# Substitutions in a minibinder against a DUF427 protein

The target was a DUF427 domain-containing protein from Rhodospirillaceae, and the binder was a 66-residue minibinder.

Target sequence: MSLPNPAPGFLKHSDRSMNYSHSDKTIKVLFNEAILATTKGCIILIEENYSPVIYIPADDIRFEFMEKTQCSTYCPFKGTASYWNIKSDQNFEENAAWSYLDPFDEALIIRGYLAFYPNKVSAINIY

Starting binder sequence: MIKLILKLEYVDEKHGRKAANILKKNGFKSVRLFKDDDGIWNIEVIAETEKLIKRAIMLVDEYLYG

Computed backbone of the complex, before any changes:
């Protein structure tokens, strides 16, 4: 039995819209000549003030291209995100992906999933 | 050194500056307020330990969301 870990942001903003949905579409993430990820198990997050975000299961990520960094972001609705660089051959993108490894209760559905910044990869293709 | 970005959801510039000042008054020397591409104010904090990072989060949460 795990202890409750509610997001403090909802105390003052109880009506904030955060919509998580599973998708069985095939997602491929490309970085130059490398395929960083292929999945049919992504979760799409649509939340207030942000573009939709595709979260990819960790098992579908090619972590040999990923290097964890000392950067983190704190969101009062999701928790603290960890970051990774992408490195492939001679190509590099700093803090190009993030994941909530220990999110608040309201975001448990994306625990351990990775999301990529679209402008730091070559493509995020949806089939 | 550990870099933390605090996303200040639903916070205007005035209250973001006060949150940054709270951190400065509590001994955080590397504190920078900025607005991201989504128009959200953020505070960047650089500190030596995870304990200090957790303290920074607690202080800002108490002011803004407590």
């Amino acid at each position: 039995m795990s202890l409750p870990n509610p997001a403090p942001g909802f105390l003052k903003h109880s009506d904030r819209s955060m919509n998580y949905s599973h998708s069985d579409k095939t997602i491929k993430v490309l970085f130059n000549e490398a395929i960083l990820a292929t999945t049919k198990g992504c979760i799409i997050l649509i939340e207030e003030n942000y573009s939709p975000v595709i979260y990819i299961p960790a098992d579908d990520i090619r972590f040999e291209f990923m290097e964890k960094t000392q950067c983190s972001t704190y969101c009062p609705f999701k928790g603290t995100a960890s970051y990774w660089n992408i490195k492939s051959d001679q190509n590099f993108e700093e803090n190009a992906a993030w994941s909530y490894l220990d999110p608040f209760d309201e975001a448990l559905i994306i625990r351990g999933y990775l999301a990529f910044y679209p402008n730091k990869v070559s493509a995020i293709n949806i089939y | 050194m550990i870099k933390l970005i605090l996303k200040l959801e639903y916070v205007d510039e005035k209250h973001g500056r006060k949150a940054a000042n709270i951190l400065k008054k509590n001994g955080f020397k590397s504190v920078r307020l900025f607005k991201d591409d989504d128009g959200i104010w953020n505070i960047e904090v650089i500190a030596e330990t995870e304990k200090l990072i957790k303290r920074a989060i607690m202080l800002v949460d108490e002011y803004l969301y407590g």

The site centred on a target strand running from Cys71 to Cys75, flanked by Gln70, Pro76 and Phe77. Nearby lay the target's Glu48, Tyr50, His13 and Arg16, and a helix carrying Pro8 and Lys12. All structures and effects below are a model's predictions, untested by experiment.

## 1. Leu64Asp

Leu64Asp, in the binder's second helix, had a strongly negative predicted effect relative to the starting design. Leu64 had hydrogen-bonded to target Lys12 through its backbone, and the mutant could not be placed reliably. Aspartate suits helices poorly and may have unsettled this one.

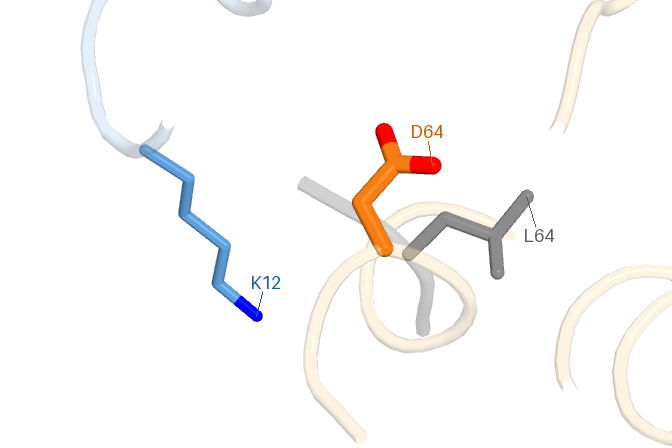
Leu64Asp overlaid on the earlier pose near Lys12, with the old side chain gray, the new one orange and target residues blue. In every panel, a dashed line is a polar contact in that particular model; the text counts only contacts that most of the models share.

## 2. Glu9Lys

The predicted effect of the loop substitution Glu9Lys was strongly negative. Glu9 had formed a salt bridge with target Arg16, hydrogen-bonded to Tyr50 and rested against Tyr50, Pro76 and Phe77. No dependable complex emerged with lysine, plausibly because Arg16 repelled its positive charge.

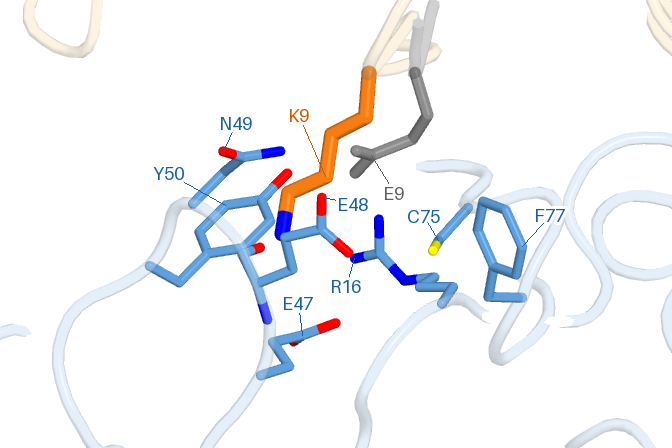
Glu9Lys overlaid on the earlier pose, with target Arg16, Tyr50 and Phe77.

## 3. Lys7His

Lys7His, in the first strand, had a positive predicted effect and gave the best design so far. Lysine had offered only a backbone hydrogen bond to target Tyr74. Histidine kept it and also lay against Thr73, Tyr74 and Cys75, suggesting that a compact ring fitted this strand's surface. Nearby, binder Glu9 switched its hydrogen bond from target Tyr50 to Asn49.

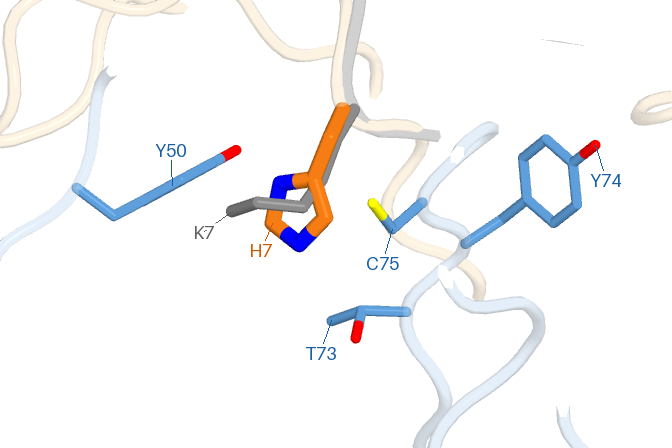
Lys7His beside target Thr73, Tyr74 and Cys75.

## 4. Leu64Glu

With His7 carried forward, Leu64Glu was strongly negative in the prediction. Leu64 had only grazed target Lys12, yet the mutant had no clear binding position. So faint a contact did not explain the loss.

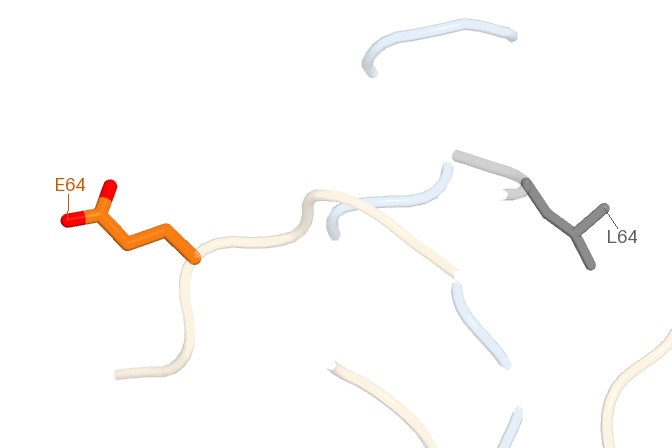
Leu64Glu overlaid on the earlier pose, with no target residue near enough to draw.

## 5. Glu9Ser

A large negative effect was predicted for Glu9Ser. Serine still touched target Phe77 but gave up the Arg16 salt bridge, the Asn49 hydrogen bond and the Tyr50 packing, probably because it was too short. Binder His7 also lost contact with target Thr73 and Cys75.

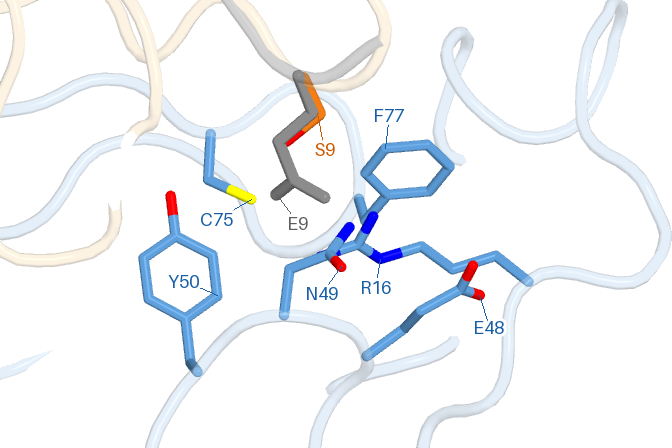
Glu9Ser among target Arg16, Asn49, Tyr50 and Phe77.

## 6. Glu9Ile

Glu9Ile had a strongly negative predicted effect, and the model found no convincing arrangement. Isoleucine could not replace glutamate's polar bonds to target Arg16 and Asn49. Its branch near the backbone may also have fitted poorly beside Tyr50 and Phe77.

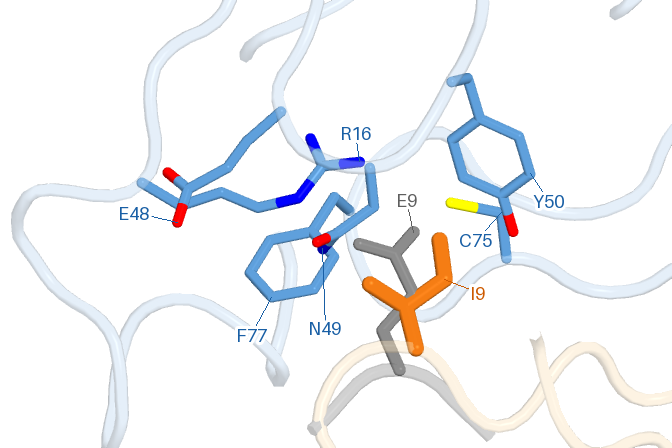
Glu9Ile overlaid on the earlier pose, with target Arg16, Tyr50 and Phe77.

## 7. Leu6Tyr

For Leu6Tyr, in the first strand, the predicted effect was positive, and it joined His7 in the best design so far. Both side chains lay against target Tyr74, but an aromatic ring may have matched it better. Binder Glu9 also regained its hydrogen bond to target Tyr50, while binder Tyr65 traded contact with target His13 for Pro8.

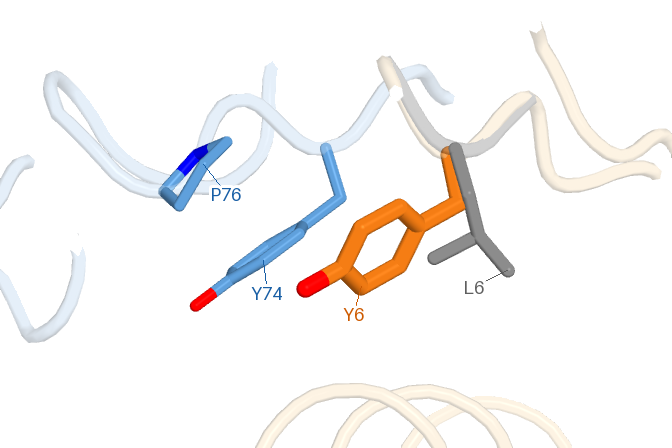
Leu6Tyr next to target Tyr74 and Pro76.

## 8. Leu64Glu

On the Tyr6 background, Leu64Glu had a negative predicted effect. This time the complex held together, and the backbone hydrogen bond to target Lys12 remained, but glutamate added no salt bridge. Leucine may have supported the binder's own fold better than either acidic residue.

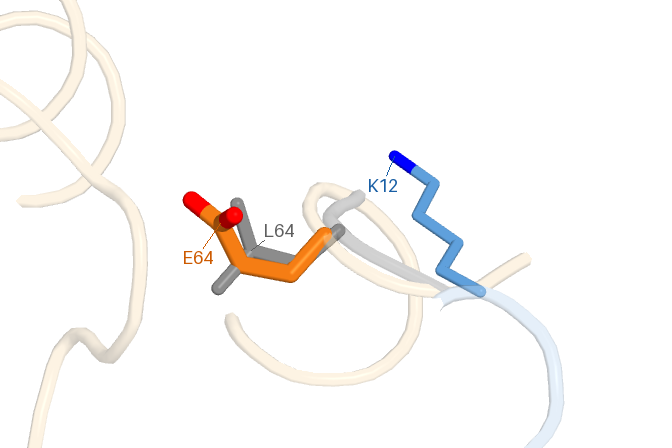
Leu64Glu near target Lys12.

## 9. Tyr6Phe

The prediction for Tyr6Phe was negative. Phenylalanine still met target Tyr74, but neighbouring binder His7 lost its packing against target Thr73, Tyr74 and Cys75. A ring alone thus seemed insufficient, and the hydroxyl may have helped seat the strand, although it made no hydrogen bond to the target.

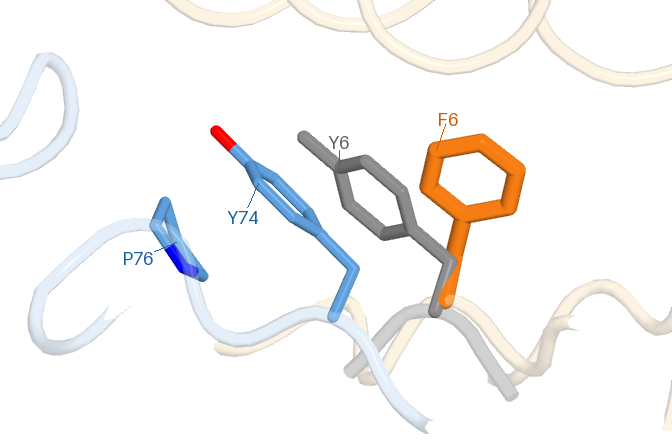
Tyr6Phe next to target Tyr74 and Pro76.

## 10. Ile57Leu

Ile57Leu, in the second helix, produced a large negative predicted effect. Both isomers touched target Tyr74, and nothing changed elsewhere, so the contacts left the result unexplained. The exact shape of the side chain may have mattered.

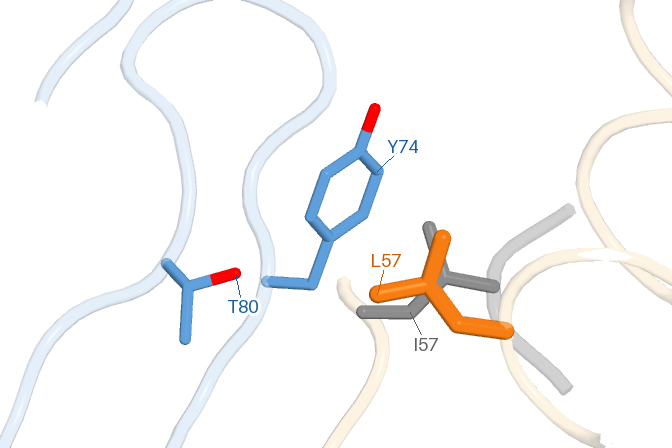
Ile57Leu with target Tyr74 and Thr80.

## 11. Glu9Ile/Tyr10Glu

The double substitution Glu9Ile/Tyr10Glu was predicted to be strongly negative, with no reliable placement. It removed Glu9's salt bridge to target Arg16 along with Tyr10, which had rested on His13, Arg16 and Phe77 and hydrogen-bonded to Glu48. Glu9Ile had already been damaging alone, so the share due to Tyr10Glu was unclear.

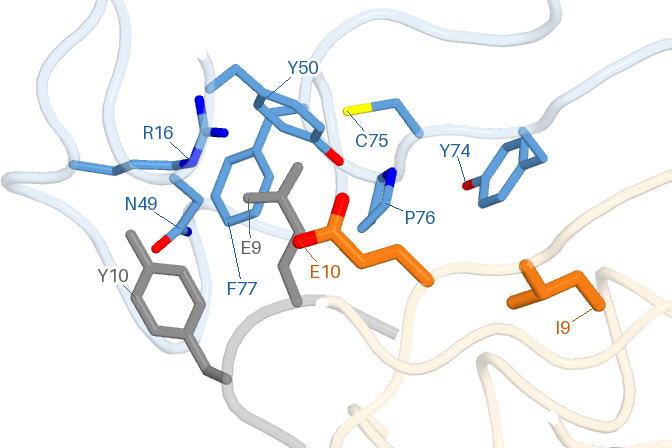
Glu9Ile/Tyr10Glu overlaid on the earlier pose, with target Arg16, Tyr50 and Phe77.

## 12. Tyr6Phe/Tyr65Arg

Tyr6Phe/Tyr65Arg had a strongly negative predicted effect and left the binding position uncertain. Tyr6 had touched target Tyr74, while Tyr65, in the second helix, had covered target Pro8, Gly9, Lys12 and Pro76. Tyr6Phe alone had cost less, suggesting that a flexible, charged arginine was a poor replacement for a ring between prolines and beside a lysine.

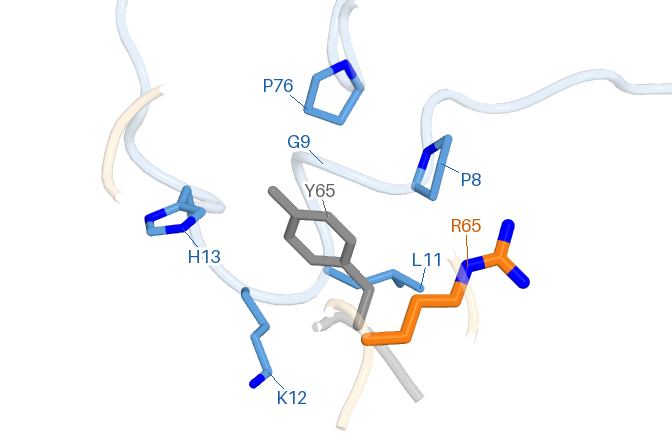
Tyr65Arg among target Pro8, Gly9, Lys12 and Pro76.

## 13. Ile2Tyr

A positive effect was predicted for Ile2Tyr, which was added to the best design so far. At the start of the first strand, isoleucine had scarcely reached target Gln70, whereas tyrosine lay against it. Binder Met1 also gained a backbone hydrogen bond to Gln70, so the larger side chain may have secured this end of the strand.

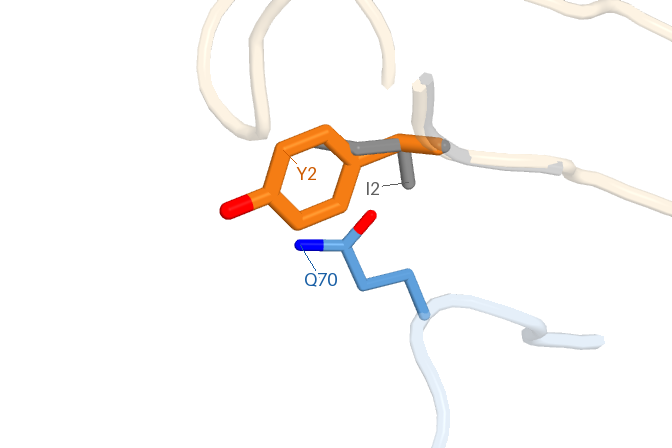
Ile2Tyr beside target Gln70.

## 14. Tyr10Gln

Tyr10Gln came out negative in the prediction. Glutamine kept contact with target His13 and hydrogen-bonded to Arg16, but lost the packing on Arg16 and Phe77 and the hydrogen bonds to Glu48 and Asn49. An amide apparently could not stand in for a broad ring with a polar tip.

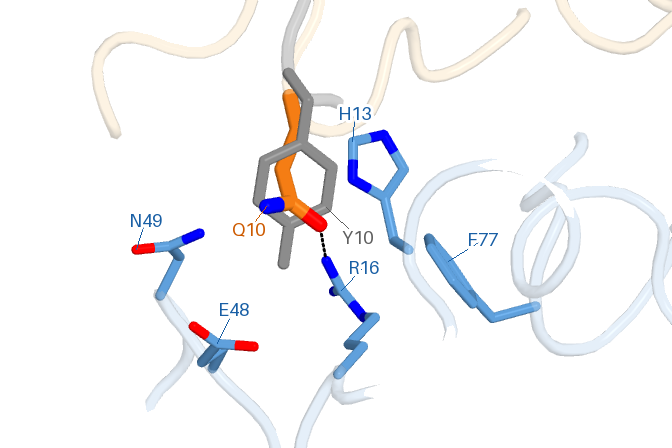
Tyr10Gln among target His13, Arg16, Glu48 and Phe77.

## 15. Lys3Val

The predicted effect of Lys3Val, in the first strand, was strongly negative. Backbone pairing with target Gln70 and Ser72 survived, but contact with Cys71 disappeared. Valine suits strands, yet it probably lacked the reach of lysine's long carbon chain.

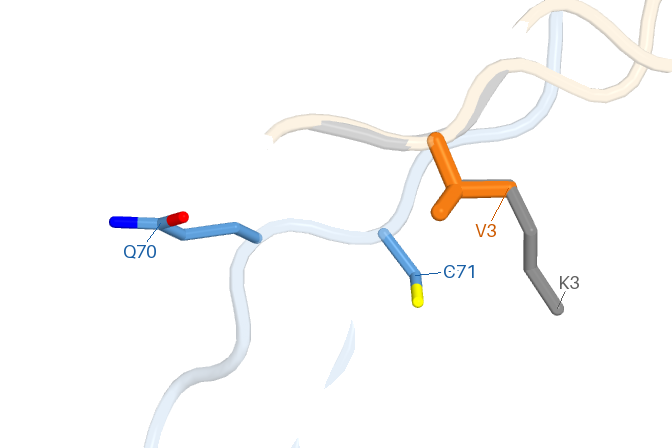
Lys3Val beside target Gln70 and Cys71.

## 16. Lys3Phe

Lys3Phe had a negative predicted effect, though a smaller one than valine. Phenylalanine preserved both the backbone bonds and the contact with target Cys71, so the contacts did not account for the decline. Lysine's flexibility or charge may have contributed.

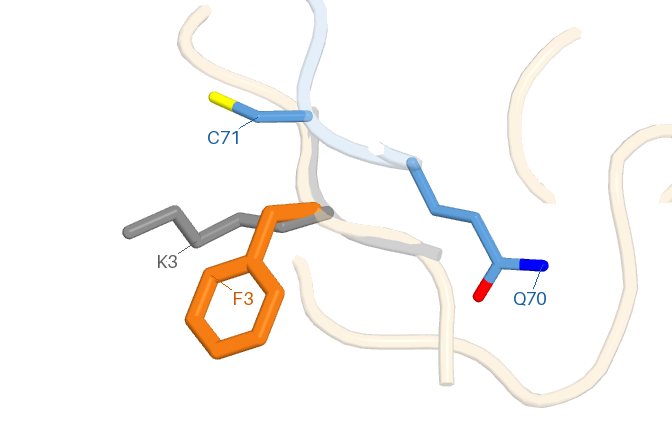
Lys3Phe beside target Gln70 and Cys71.

## 17. Glu9Met/Lys51Glu

Together, Glu9Met/Lys51Glu had a positive predicted effect, and both entered the best design so far. Methionine gave up the bonds to target Arg16 and Asn49, kept contact with Tyr50 and Phe77, and added Pro76. Binder Tyr10 gained a hydrogen bond to target Arg16, and binder Asp38 met target Tyr50.

A long, flexible side chain without positive charge may be what this patch needed, which would also fit the lysine, serine and isoleucine results. Position 51, in the second helix, made no lasting target contact in either form, but neither substitution was tested alone, so the credit could not be divided.

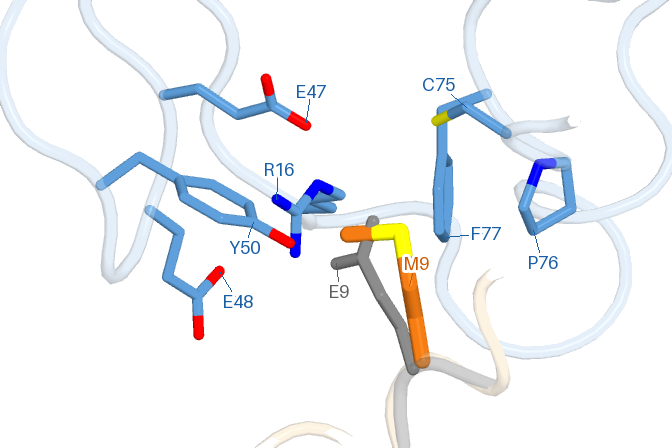
Glu9Met among target Arg16, Tyr50, Pro76 and Phe77.

## 18. Tyr2Trp

Tyr2Trp was roughly neutral in the prediction, and Tyr2 was retained. Either ring rested against target Gln70, and the larger one found no further partner.

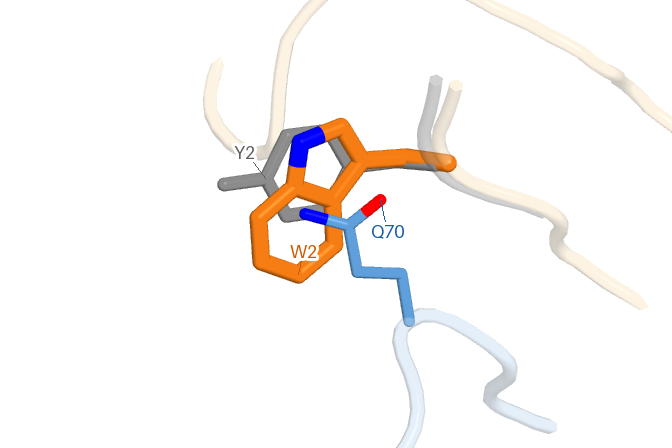
Tyr2Trp beside target Gln70.

## 19. Tyr10Asn

For Tyr10Asn, the predicted effect was negative. Asparagine touched only target His13, losing the packing on Arg16 and Phe77 and the hydrogen bonds to Arg16 and Glu48. Like glutamine, it seemed too small to span these residues.

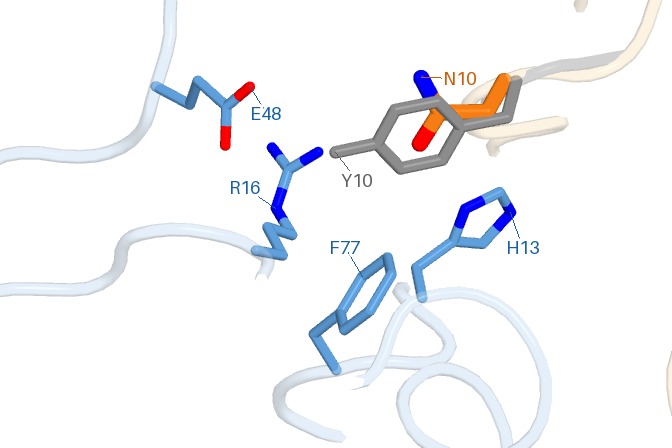
Tyr10Asn among target His13, Arg16, Glu48 and Phe77.

## The final design and what the predictions favor

The best design overall carried Ile2Tyr/Leu6Tyr/Lys7His/Glu9Met/Lys51Glu. It was predicted to be far better than the start, and its interface was modelled with confidence.

Final binder sequence: MYKLIYHLMYVDEKHGRKAANILKKNGFKSVRLFKDDDGIWNIEVIAETEELIKRAIMLVDEYLYG

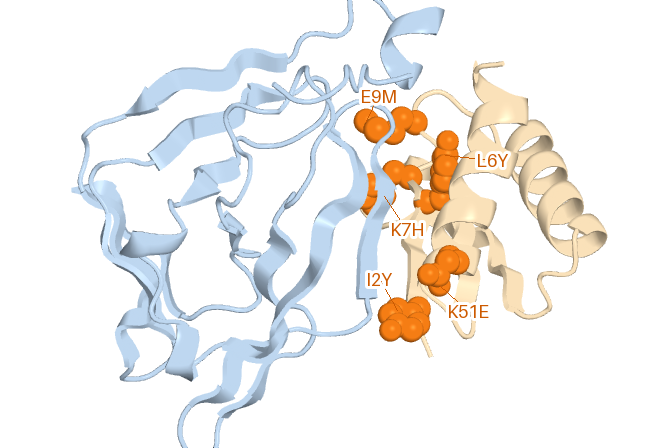
The final complex, with the target pale blue, the binder pale orange and side chains that differ from the start as orange spheres.

The predictions favor a binder strand whose backbone pairs with target Gln70, Ser72 and Tyr74 through positions 3, 5 and 7. Along it, they prefer tyrosine or tryptophan at 2, lysine at 3, tyrosine at 6 and histidine at 7. In the following loop, they favor a long, flexible residue such as methionine at 9, against target Tyr50, Pro76 and Phe77, and tyrosine at 10, spanning His13, Arg16 and Glu48. In the second helix, the favored design kept Ile57 and Asp61 against target Tyr74, Leu64 near target Lys12, and Tyr65 over the target's prolines.

The predictions argue against lysine, serine or isoleucine at 9, amides at 10, valine or phenylalanine at 3, acids at 64 and probably arginine at 65. Even conservative substitutions such as Tyr6Phe and Ile57Leu carried a predicted cost beside target Tyr74.